Engineer: A phenylalanine sits beside a tyrosine on a strand of our target, a bacterial DUF4143 domain-containing protein. The site around it spans strands, helices and loops.

The target sequence is: MSVLEASYIVFLLPPHQRNLGKRVVKMPKLYFLDAALAASLMGIQTTTQLAIHPLRGALFETLIVSEFLKARFNAGLVSNLFFWRDNVGLEVDLLLEEPAGLMPVEIKSSATVTGDLFKGLRKWLAIAGDAARQPRLVCAAPASYQREGIDVRRWQEAAG

The starting design, a 63-residue minibinder, is: MKEKIKRLLKLMLKVDQDELFEEFAEIYERFARVDRSGLSRAEKNEAHVEAAIEILERYLEKQ

Predicted starting complex, target first:
């Protein structure tokens, strides 16, 4: 089986249609799912170049989205990944649709976890109420831990 | 295929995805048609990349 037959290269991440009392964006986002190849094709050859690159955040987001999608496909399941955005710009990077509800995931390339990183998640949780499940922040921190009810994950443990 | 992927990435960097309403509807329809086909995964991947390139290039030509 070729690499192309075993994986997706581009993916349309659909918006979640549950409005939660808000007007929501209806158009998908286009993702390129091979972050290492994307970095290579952009001329990023070293970790030093990546660390200061203006597209570091976009590449990190692509890496994390692809990890969630791969986890689904490796389990033999279809994608349950969405994003959520209302008409005034509140956005959650990923919503995972699960039987018990919606798990919100924020993706930040920061290695340092500050309170500002939780603002969007907390706003969304207030809107979603009982629909929300264990919120997650995926970041470049060196360890995973719980902070103020949010599951902080280092990127290596993003989808686990 | 490498050159097509490089081309697509450059296009994605040039566009503001928030402005791509009609284009994303078209991409969605093309991807859905490809996904329903009997093509192999490799052929579907290539068709997806080609469709995205075509539609984004057309968008940028219109400005």
């Amino acid at each position: 089986m070729s690499v192309l037959e075993a994986s997706y290269i581009v993916f349309l991440l659909p918006p979640h249609q549950r409005n939660l009392g808000k007007r929501v964006v209806k158009m998908p986002k286009l993702y390129f799912l091979d972050a290492a190849l994307a970095a290579s094709l952009m001329g990023i050859q070293t970790t030093t170049q990546l660390a200061i690159h203006p597209l570091r955040g976009a590449l990190f987001e692509t890496l994390i989205v692809s990890e969630f999608l791969k986890a689904r496909f490796n389990a033999g399941l279809v994608s349950n990944l969405f994003f959520w955005r209302d008409n005034v710009g509140l956005e959650v990077d990923l919503l995972l649709e699960e039987p018990a509800g919606l798990m919100p995931v924020e993706i930040k390339s920061s290695a340092t976890v500050t309170g500002d990183l939780f603002k969007g998640l907390r706003k969304w949780l207030a809107i979603a109420g009982d629909a929300a499940r264990q919120p997650r922040l995926v970041c470049a921190a060196p360890a995973s831990y719980q902070r103020e009810g949010i599951d902080v994950r280092r990127w290596q443990e993003a989808a686990g | 295929m490498k050159e097509k992927i490089k081309r697509l990435l450059k296009l994605m960097l040039k566009v503001d995805q928030d402005e791509l309403f009609e284009e994303f509807a078209e991409i969605y329809e093309r991807f859905a048609r490809v996904d329903r086909s009997g093509l192999s995964r490799a052929e579907k991947n290539e068709a997806h990349v080609e469709a995205a390139i075509e539609i984004l290039e057309r968008y940028l030509e219109k400005q």

Analyst: Every structure and effect on binding here is computed, not measured.

Engineer: The starting design has no reliable docking position, so Phe21, in its second helix, has no known partner. What happens to binding with F21L?

Analyst: It likely stays put. The smaller, aliphatic side chain leaves the placement just as uncertain.

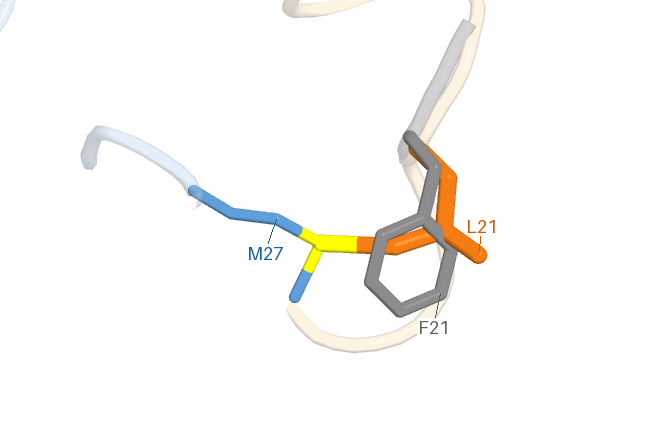
F21L near target Met27, with the old side chain gray, the new one orange and target residues blue. In every panel, a dashed line is a polar contact in that particular model; only those that persist from model to model count as bonds in the text.

Engineer: Does binding get worse or better with F21Y, at the same position?

Analyst: Most likely neither. Adding a hydroxyl doesn't settle the binder either, so we keep the starting design.

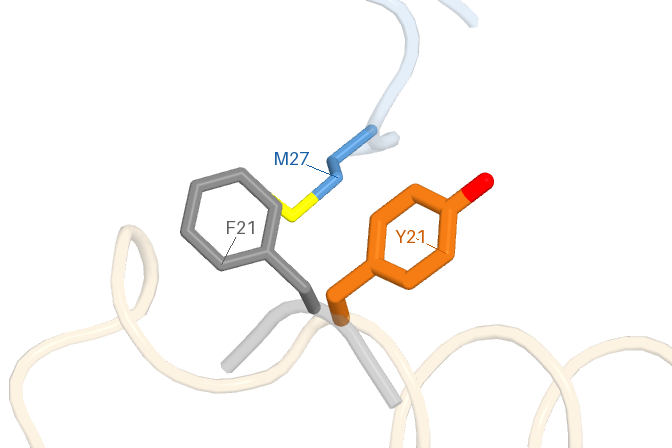
F21Y near target Met27.

Engineer: Imagine I27L in the second helix with Y59W in the third, neither having known contacts yet. How would affinity compare?

Analyst: It is predicted to be higher, making this the current lead. Binder Leu27 rests against target Leu12, while Trp59 finds no consistent partner. The leucine pairing is a plausible cause, but the changes aren't tested separately.

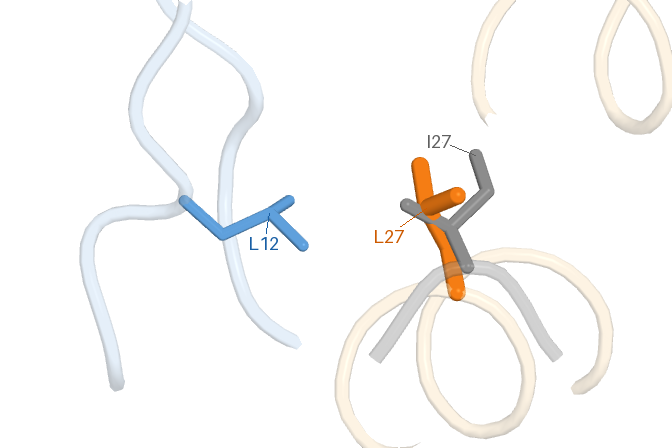
I27L beside target Leu12.

Engineer: In the first helix, Lys2 grazes target Leu41, and Ile5 lies against target Ile9, Phe32 and Leu37. Does the binder attach better after K2R and I5M?

Analyst: Yes, far better in the prediction, and both carry forward. Arg2 leans on target Leu37, and Met5 keeps the isoleucine's partners. Flexible methionine may fit that hydrophobic patch more comfortably, though either change could be responsible.

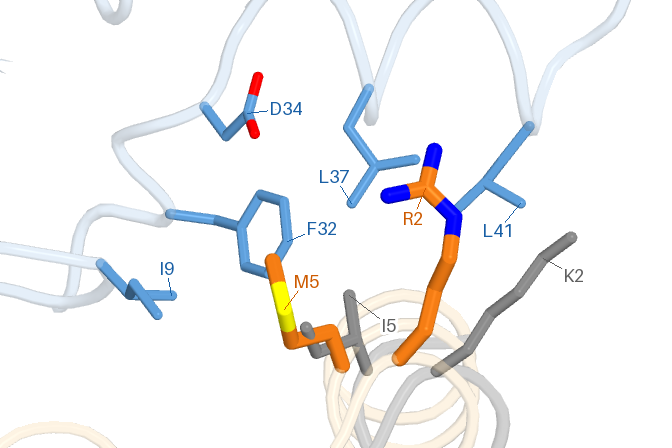
I5M and K2R with target Ile9, Phe32, Asp34, Leu37 and Leu41.

Engineer: Met5 covers that patch, and Phe21 touches target Met27. Is M5I with F21P expected to enhance or reduce affinity?

Analyst: It is expected to reduce it. Both new residues keep the same partners, but binder Arg2 loses target Leu37. Isoleucine may fit less well, although the proline confounds the comparison.

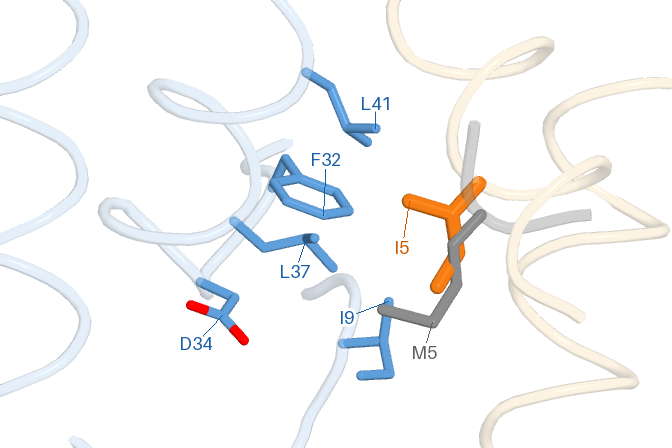
M5I with target Ile9, Phe32, Asp34, Leu37 and Leu41.

Engineer: Phe24, in the second helix, contacts target Pro28 and Leu30. True or false: F24M would outperform the current lead.

Analyst: True, by the prediction, so it becomes the current lead. Met24 shifts to target Met27, and binder Leu27 gains target Leu30. Replacing a rigid ring with a flexible chain may let the helix settle better.

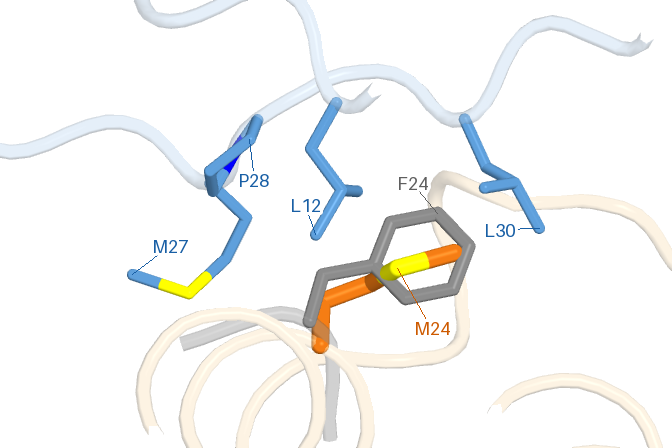
F24M with target Leu12, Met27, Pro28 and Leu30.

Engineer: Lys6 lies across target Leu37 and Leu41, while Leu20, in a loop, brushes target Met27. What happens with K6R and L20I?

Analyst: Binding likely goes down. Arg6 keeps only Leu41, and Ile20 has no stable contact. Binder Ala25 gains target Met27, but Phe31 loses target Leu30. Lysine's hydrocarbon stem may suit those leucines better, though Ile20 could also be the cause.

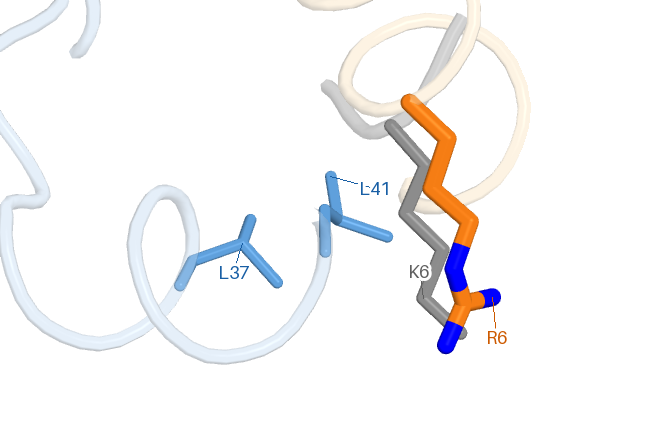
K6R with target Leu37 and Leu41.

Engineer: Phe21 touches target Met27, and Leu27 spans target Leu12 and Leu30. Is binding worse or better with F21Y and L27V?

Analyst: Worse, most likely. Tyr21 only skims Met27, and Val27 loses Leu30. Valine is probably too short to bridge both leucines, but the tyrosine may contribute.

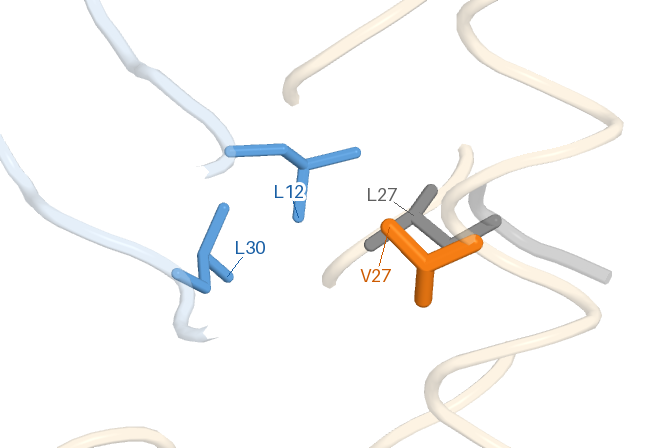
L27V with target Leu12 and Leu30.

Engineer: Leu9, in the first helix, meets target Phe32, Ala38 and Leu41. Phe31, in the second, covers target Val10, Leu12 and Leu30. How would affinity compare with L9F and F31L?

Analyst: It is predicted to be comparable, so neither is kept. Phe9 adds target Met42 and binder Leu8 gains target Phe32. Leu31 retains only Leu12, and binder Val49 loses target Val10. Gains and losses may cancel.

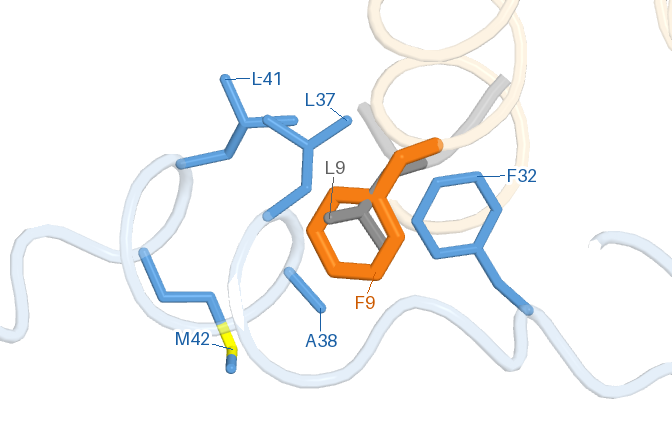
L9F with target Phe32, Leu37, Ala38, Leu41 and Met42.

Engineer: Met12, in the first helix, runs along target Leu30, Tyr31 and Phe32. Does the binder attach better after M12L?

Analyst: No, it is predicted to attach less well. The leucine contacts only target Leu30. Methionine's longer, unbranched chain seems to be what reaches both aromatic residues.

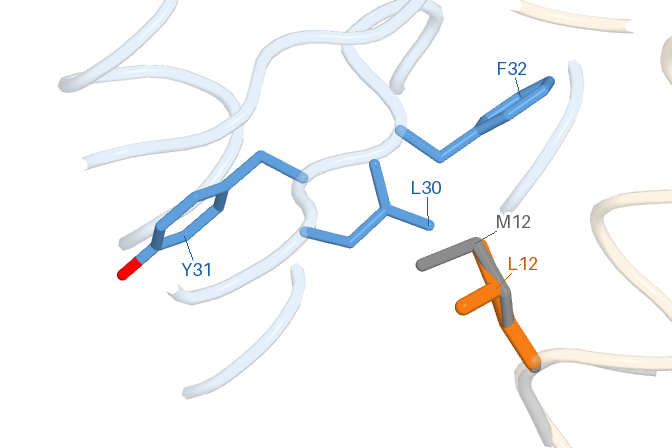
M12L with target Leu30, Tyr31 and Phe32.

Engineer: Leu9 sits against target Phe32, Ala38 and Leu41, and Met24 against target Met27. Is L9Y with M24Y enhancing or reducing?

Analyst: It is expected to be reducing. Tyr9 adds target Met42, Tyr24 adds target Pro28, and binder Leu8 gains target Val10. However, binder Leu27 loses target Leu30, and Tyr28 loses target Pro28. A ring at 24 may displace its neighbours, consistent with F24M, though the hydroxyl on Tyr9 may also be unwelcome.

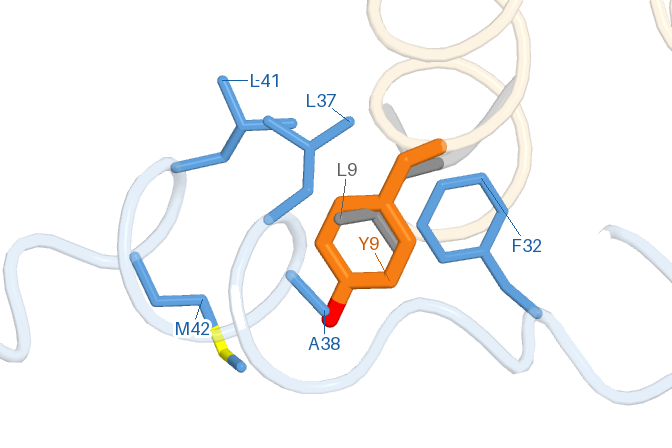
L9Y with target Phe32, Leu37, Ala38, Leu41 and Met42.

Engineer: Met5 now contacts target Ile9, Phe32, Asp34 and Leu37, and Val49, in the third helix, touches target Val10. True or false: M5F with V49L would outperform the current lead.

Analyst: False, it is predicted to bind far worse. Phe5 loses Asp34, and Leu49 hardly reaches Val10. Binder Lys6, Met12 and Phe31 lose target Leu37, Tyr31 and Leu30, respectively. Such scattered losses suggest that added bulk at one or both positions shifts the binder.

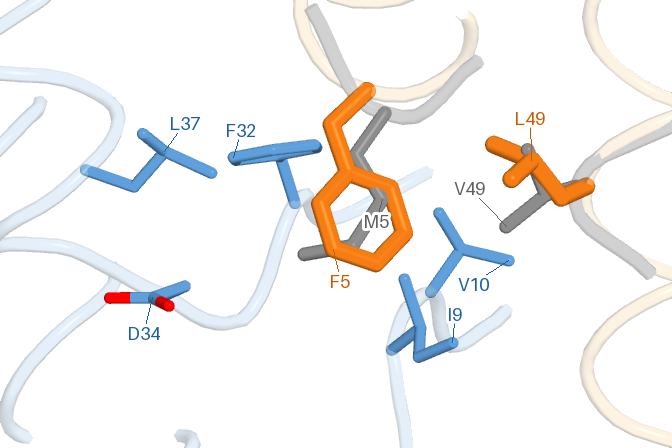
M5F and V49L with target Ile9, Val10, Phe32, Asp34 and Leu37.

Engineer: Arg2 only brushes target Asp34 and Leu37 in the current lead, while Met12 spans target Leu30, Tyr31 and Phe32. What happens with R2W and M12F?

Analyst: Binding likely drops sharply. Trp2 rests on Leu37 and binder Leu13 gains target Met42, but Phe12 misses target Phe32. Binder Met5, Lys6 and Phe31 each lose a partner too. Both replacements for Met12 lose Phe32, suggesting that its shape matters, though the tryptophan may add to this drop.

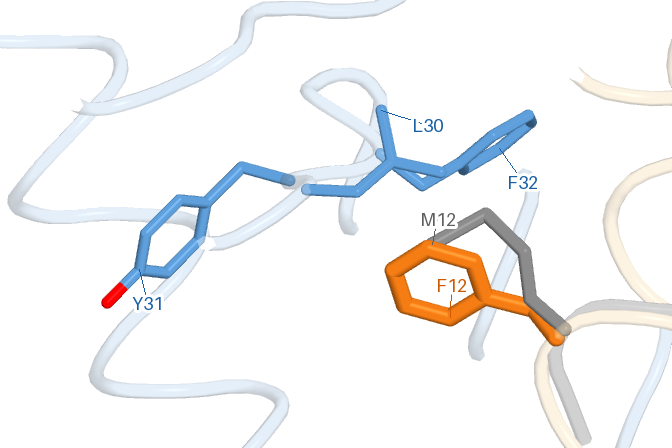
M12F with target Leu30, Tyr31 and Phe32.

Engineer: In the third helix, Asn45 hydrogen-bonds to the backbone of target Ser7 and touches target Ile9. His48 contacts target Val10. Is binding worse or better with N45L and H48I?

Analyst: Much worse, most likely. Leu45 touches Ser7, but its side chain cannot hydrogen-bond. Ile48 adds target Val3, and other contacts rearrange, with binder Met5 losing target Asp34 and Leu37, and Val49 losing target Val10. The hydrogen bond may hold the binder in register, although this pair doesn't isolate it.

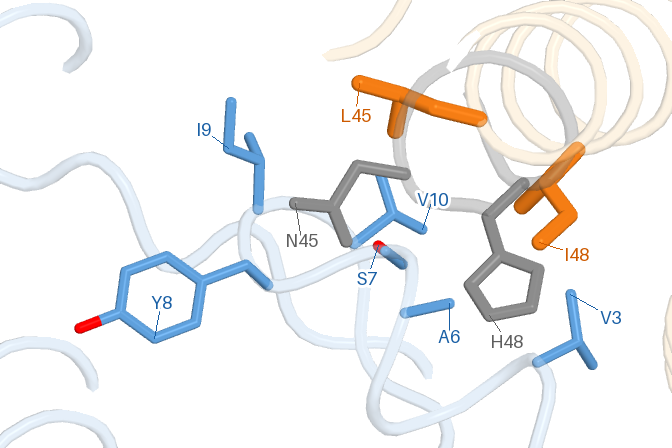
N45L and H48I with target Val3, Ala6, Ser7, Tyr8, Ile9 and Val10.

Engineer: Lys6 touches target Leu37 and Leu41, and Leu9 touches target Phe32, Ala38 and Leu41. How would affinity compare with K6S and L9K?

Analyst: It is predicted to be far lower, and the binder no longer docks reliably. Lysine at 9 would put a charge into a hydrophobic patch, while serine at 6 removes a long stem. Either could undo the packing.

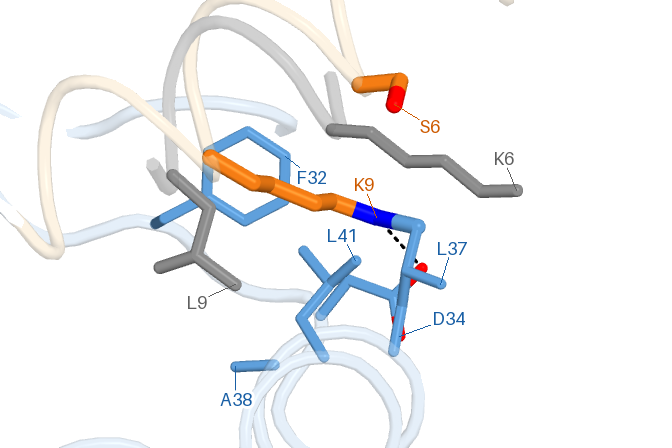
L9K and K6S with target Phe32, Asp34, Leu37, Ala38 and Leu41.

Engineer: Phe21 lies against target Met27, which Ala25, in the same helix, only grazes. Does the binder attach better after F21P and A25M?

Analyst: Yes, in the prediction, and this becomes the current lead. Pro21 and Met25 both contact Met27, and binder Arg41 gains a hydrogen bond to target Tyr8. Methionine offers more reach, and proline can suit a helix's start. F21P also appears in the weaker M5I variant, so its effect may depend on the accompanying change.

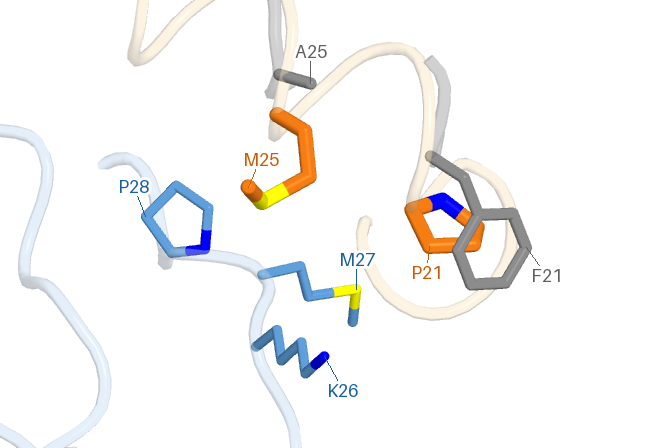
A25M and F21P with target Lys26, Met27 and Pro28.

Engineer: Leu13, in the first helix, contacts target Met42. Is L13M enhancing or reducing?

Analyst: It is expected to be neither, so leucine stays. Met13 keeps the contact, suggesting that either hydrophobic chain serves.

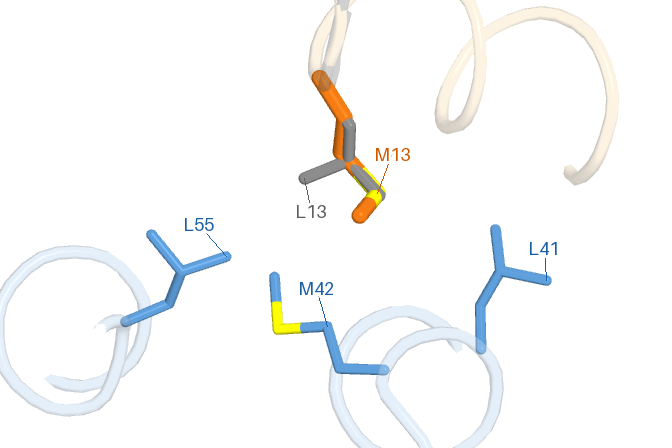
L13M with target Leu41, Met42 and Leu55.

Engineer: His48 rests on target Val10. True or false: H48Q would outperform the current lead.

Analyst: False, a tie is predicted, and histidine stays. Gln48 makes only glancing contact with Val10, so that packing probably contributes little.

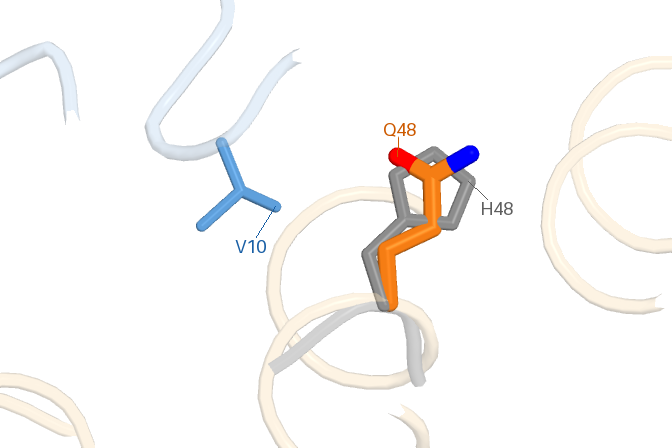
H48Q beside target Val10.

Engineer: Ala51, in the third helix, has no consistent target partner. What happens with A51S?

Analyst: Binding likely stays put. Ser51 has no partner either, and the change isn't kept.

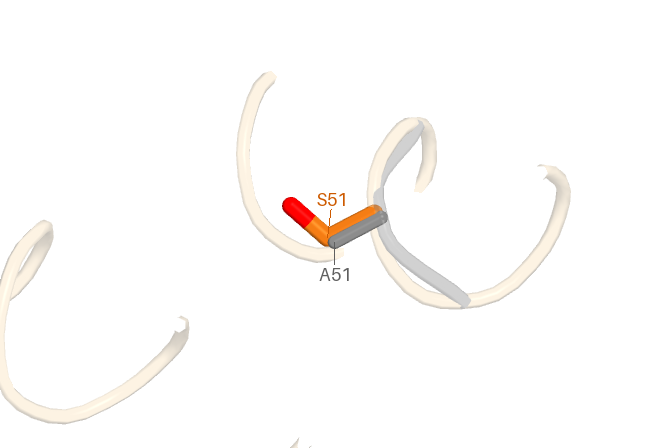
A51S, with no target residue close enough to draw.

Engineer: Which design comes out best overall?

Analyst: The one carrying K2R, I5M, F21P, F24M, A25M, I27L and Y59W. It is predicted to bind far better than the start, with a confidently modelled interface.

Its sequence is: MREKMKRLLKLMLKVDQDELPEEMMELYERFARVDRSGLSRAEKNEAHVEAAIEILERWLEKQ

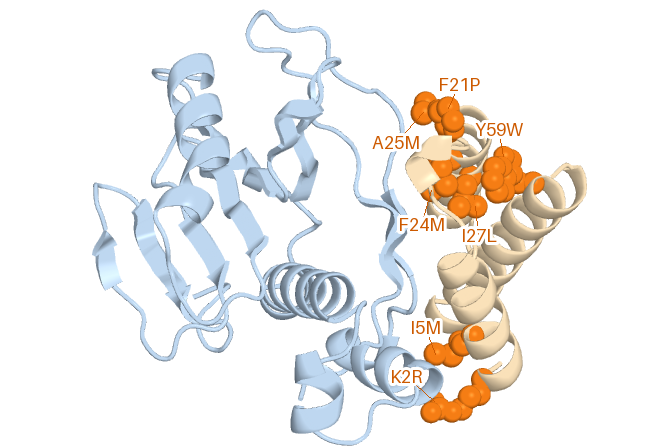
The final complex, with the target pale blue, the binder pale orange and side chains that differ from the start as orange spheres.

Engineer: What does this target want from a binder?

Analyst: The predictions favor well-fitted hydrophobic side chains. Around target Phe32, that means methionine at binder positions 5 and 12 and a nonpolar residue such as leucine at 9. Alongside, Lys6 covers target Leu37, and leucine or methionine at 13 meets target Met42.

On the second helix, they favor Pro21, Met24 and Met25 around target Met27, with Leu27 and Phe31 over target Leu12 and Leu30. Binder Tyr28 adds packing against target Leu12, Pro14 and Pro28, and Val49 against target Ile9 and Val10.

Polar contacts complete the modelled interface. Binder Asn45 and Gln17 hydrogen-bond to the backbones of target Ser7 and Leu30, Arg41 bonds to target Tyr8, and Asp18 forms a salt bridge with target Arg85. Of these four positions, only 45 is varied.

The predictions argue against leucine at 12 and phenylalanine at 24. With less certainty, since these changes come in pairs, they also disfavor rings at 5 or 12, a charge at 9, a shorter chain at 27 and losing the hydrogen bond at 45.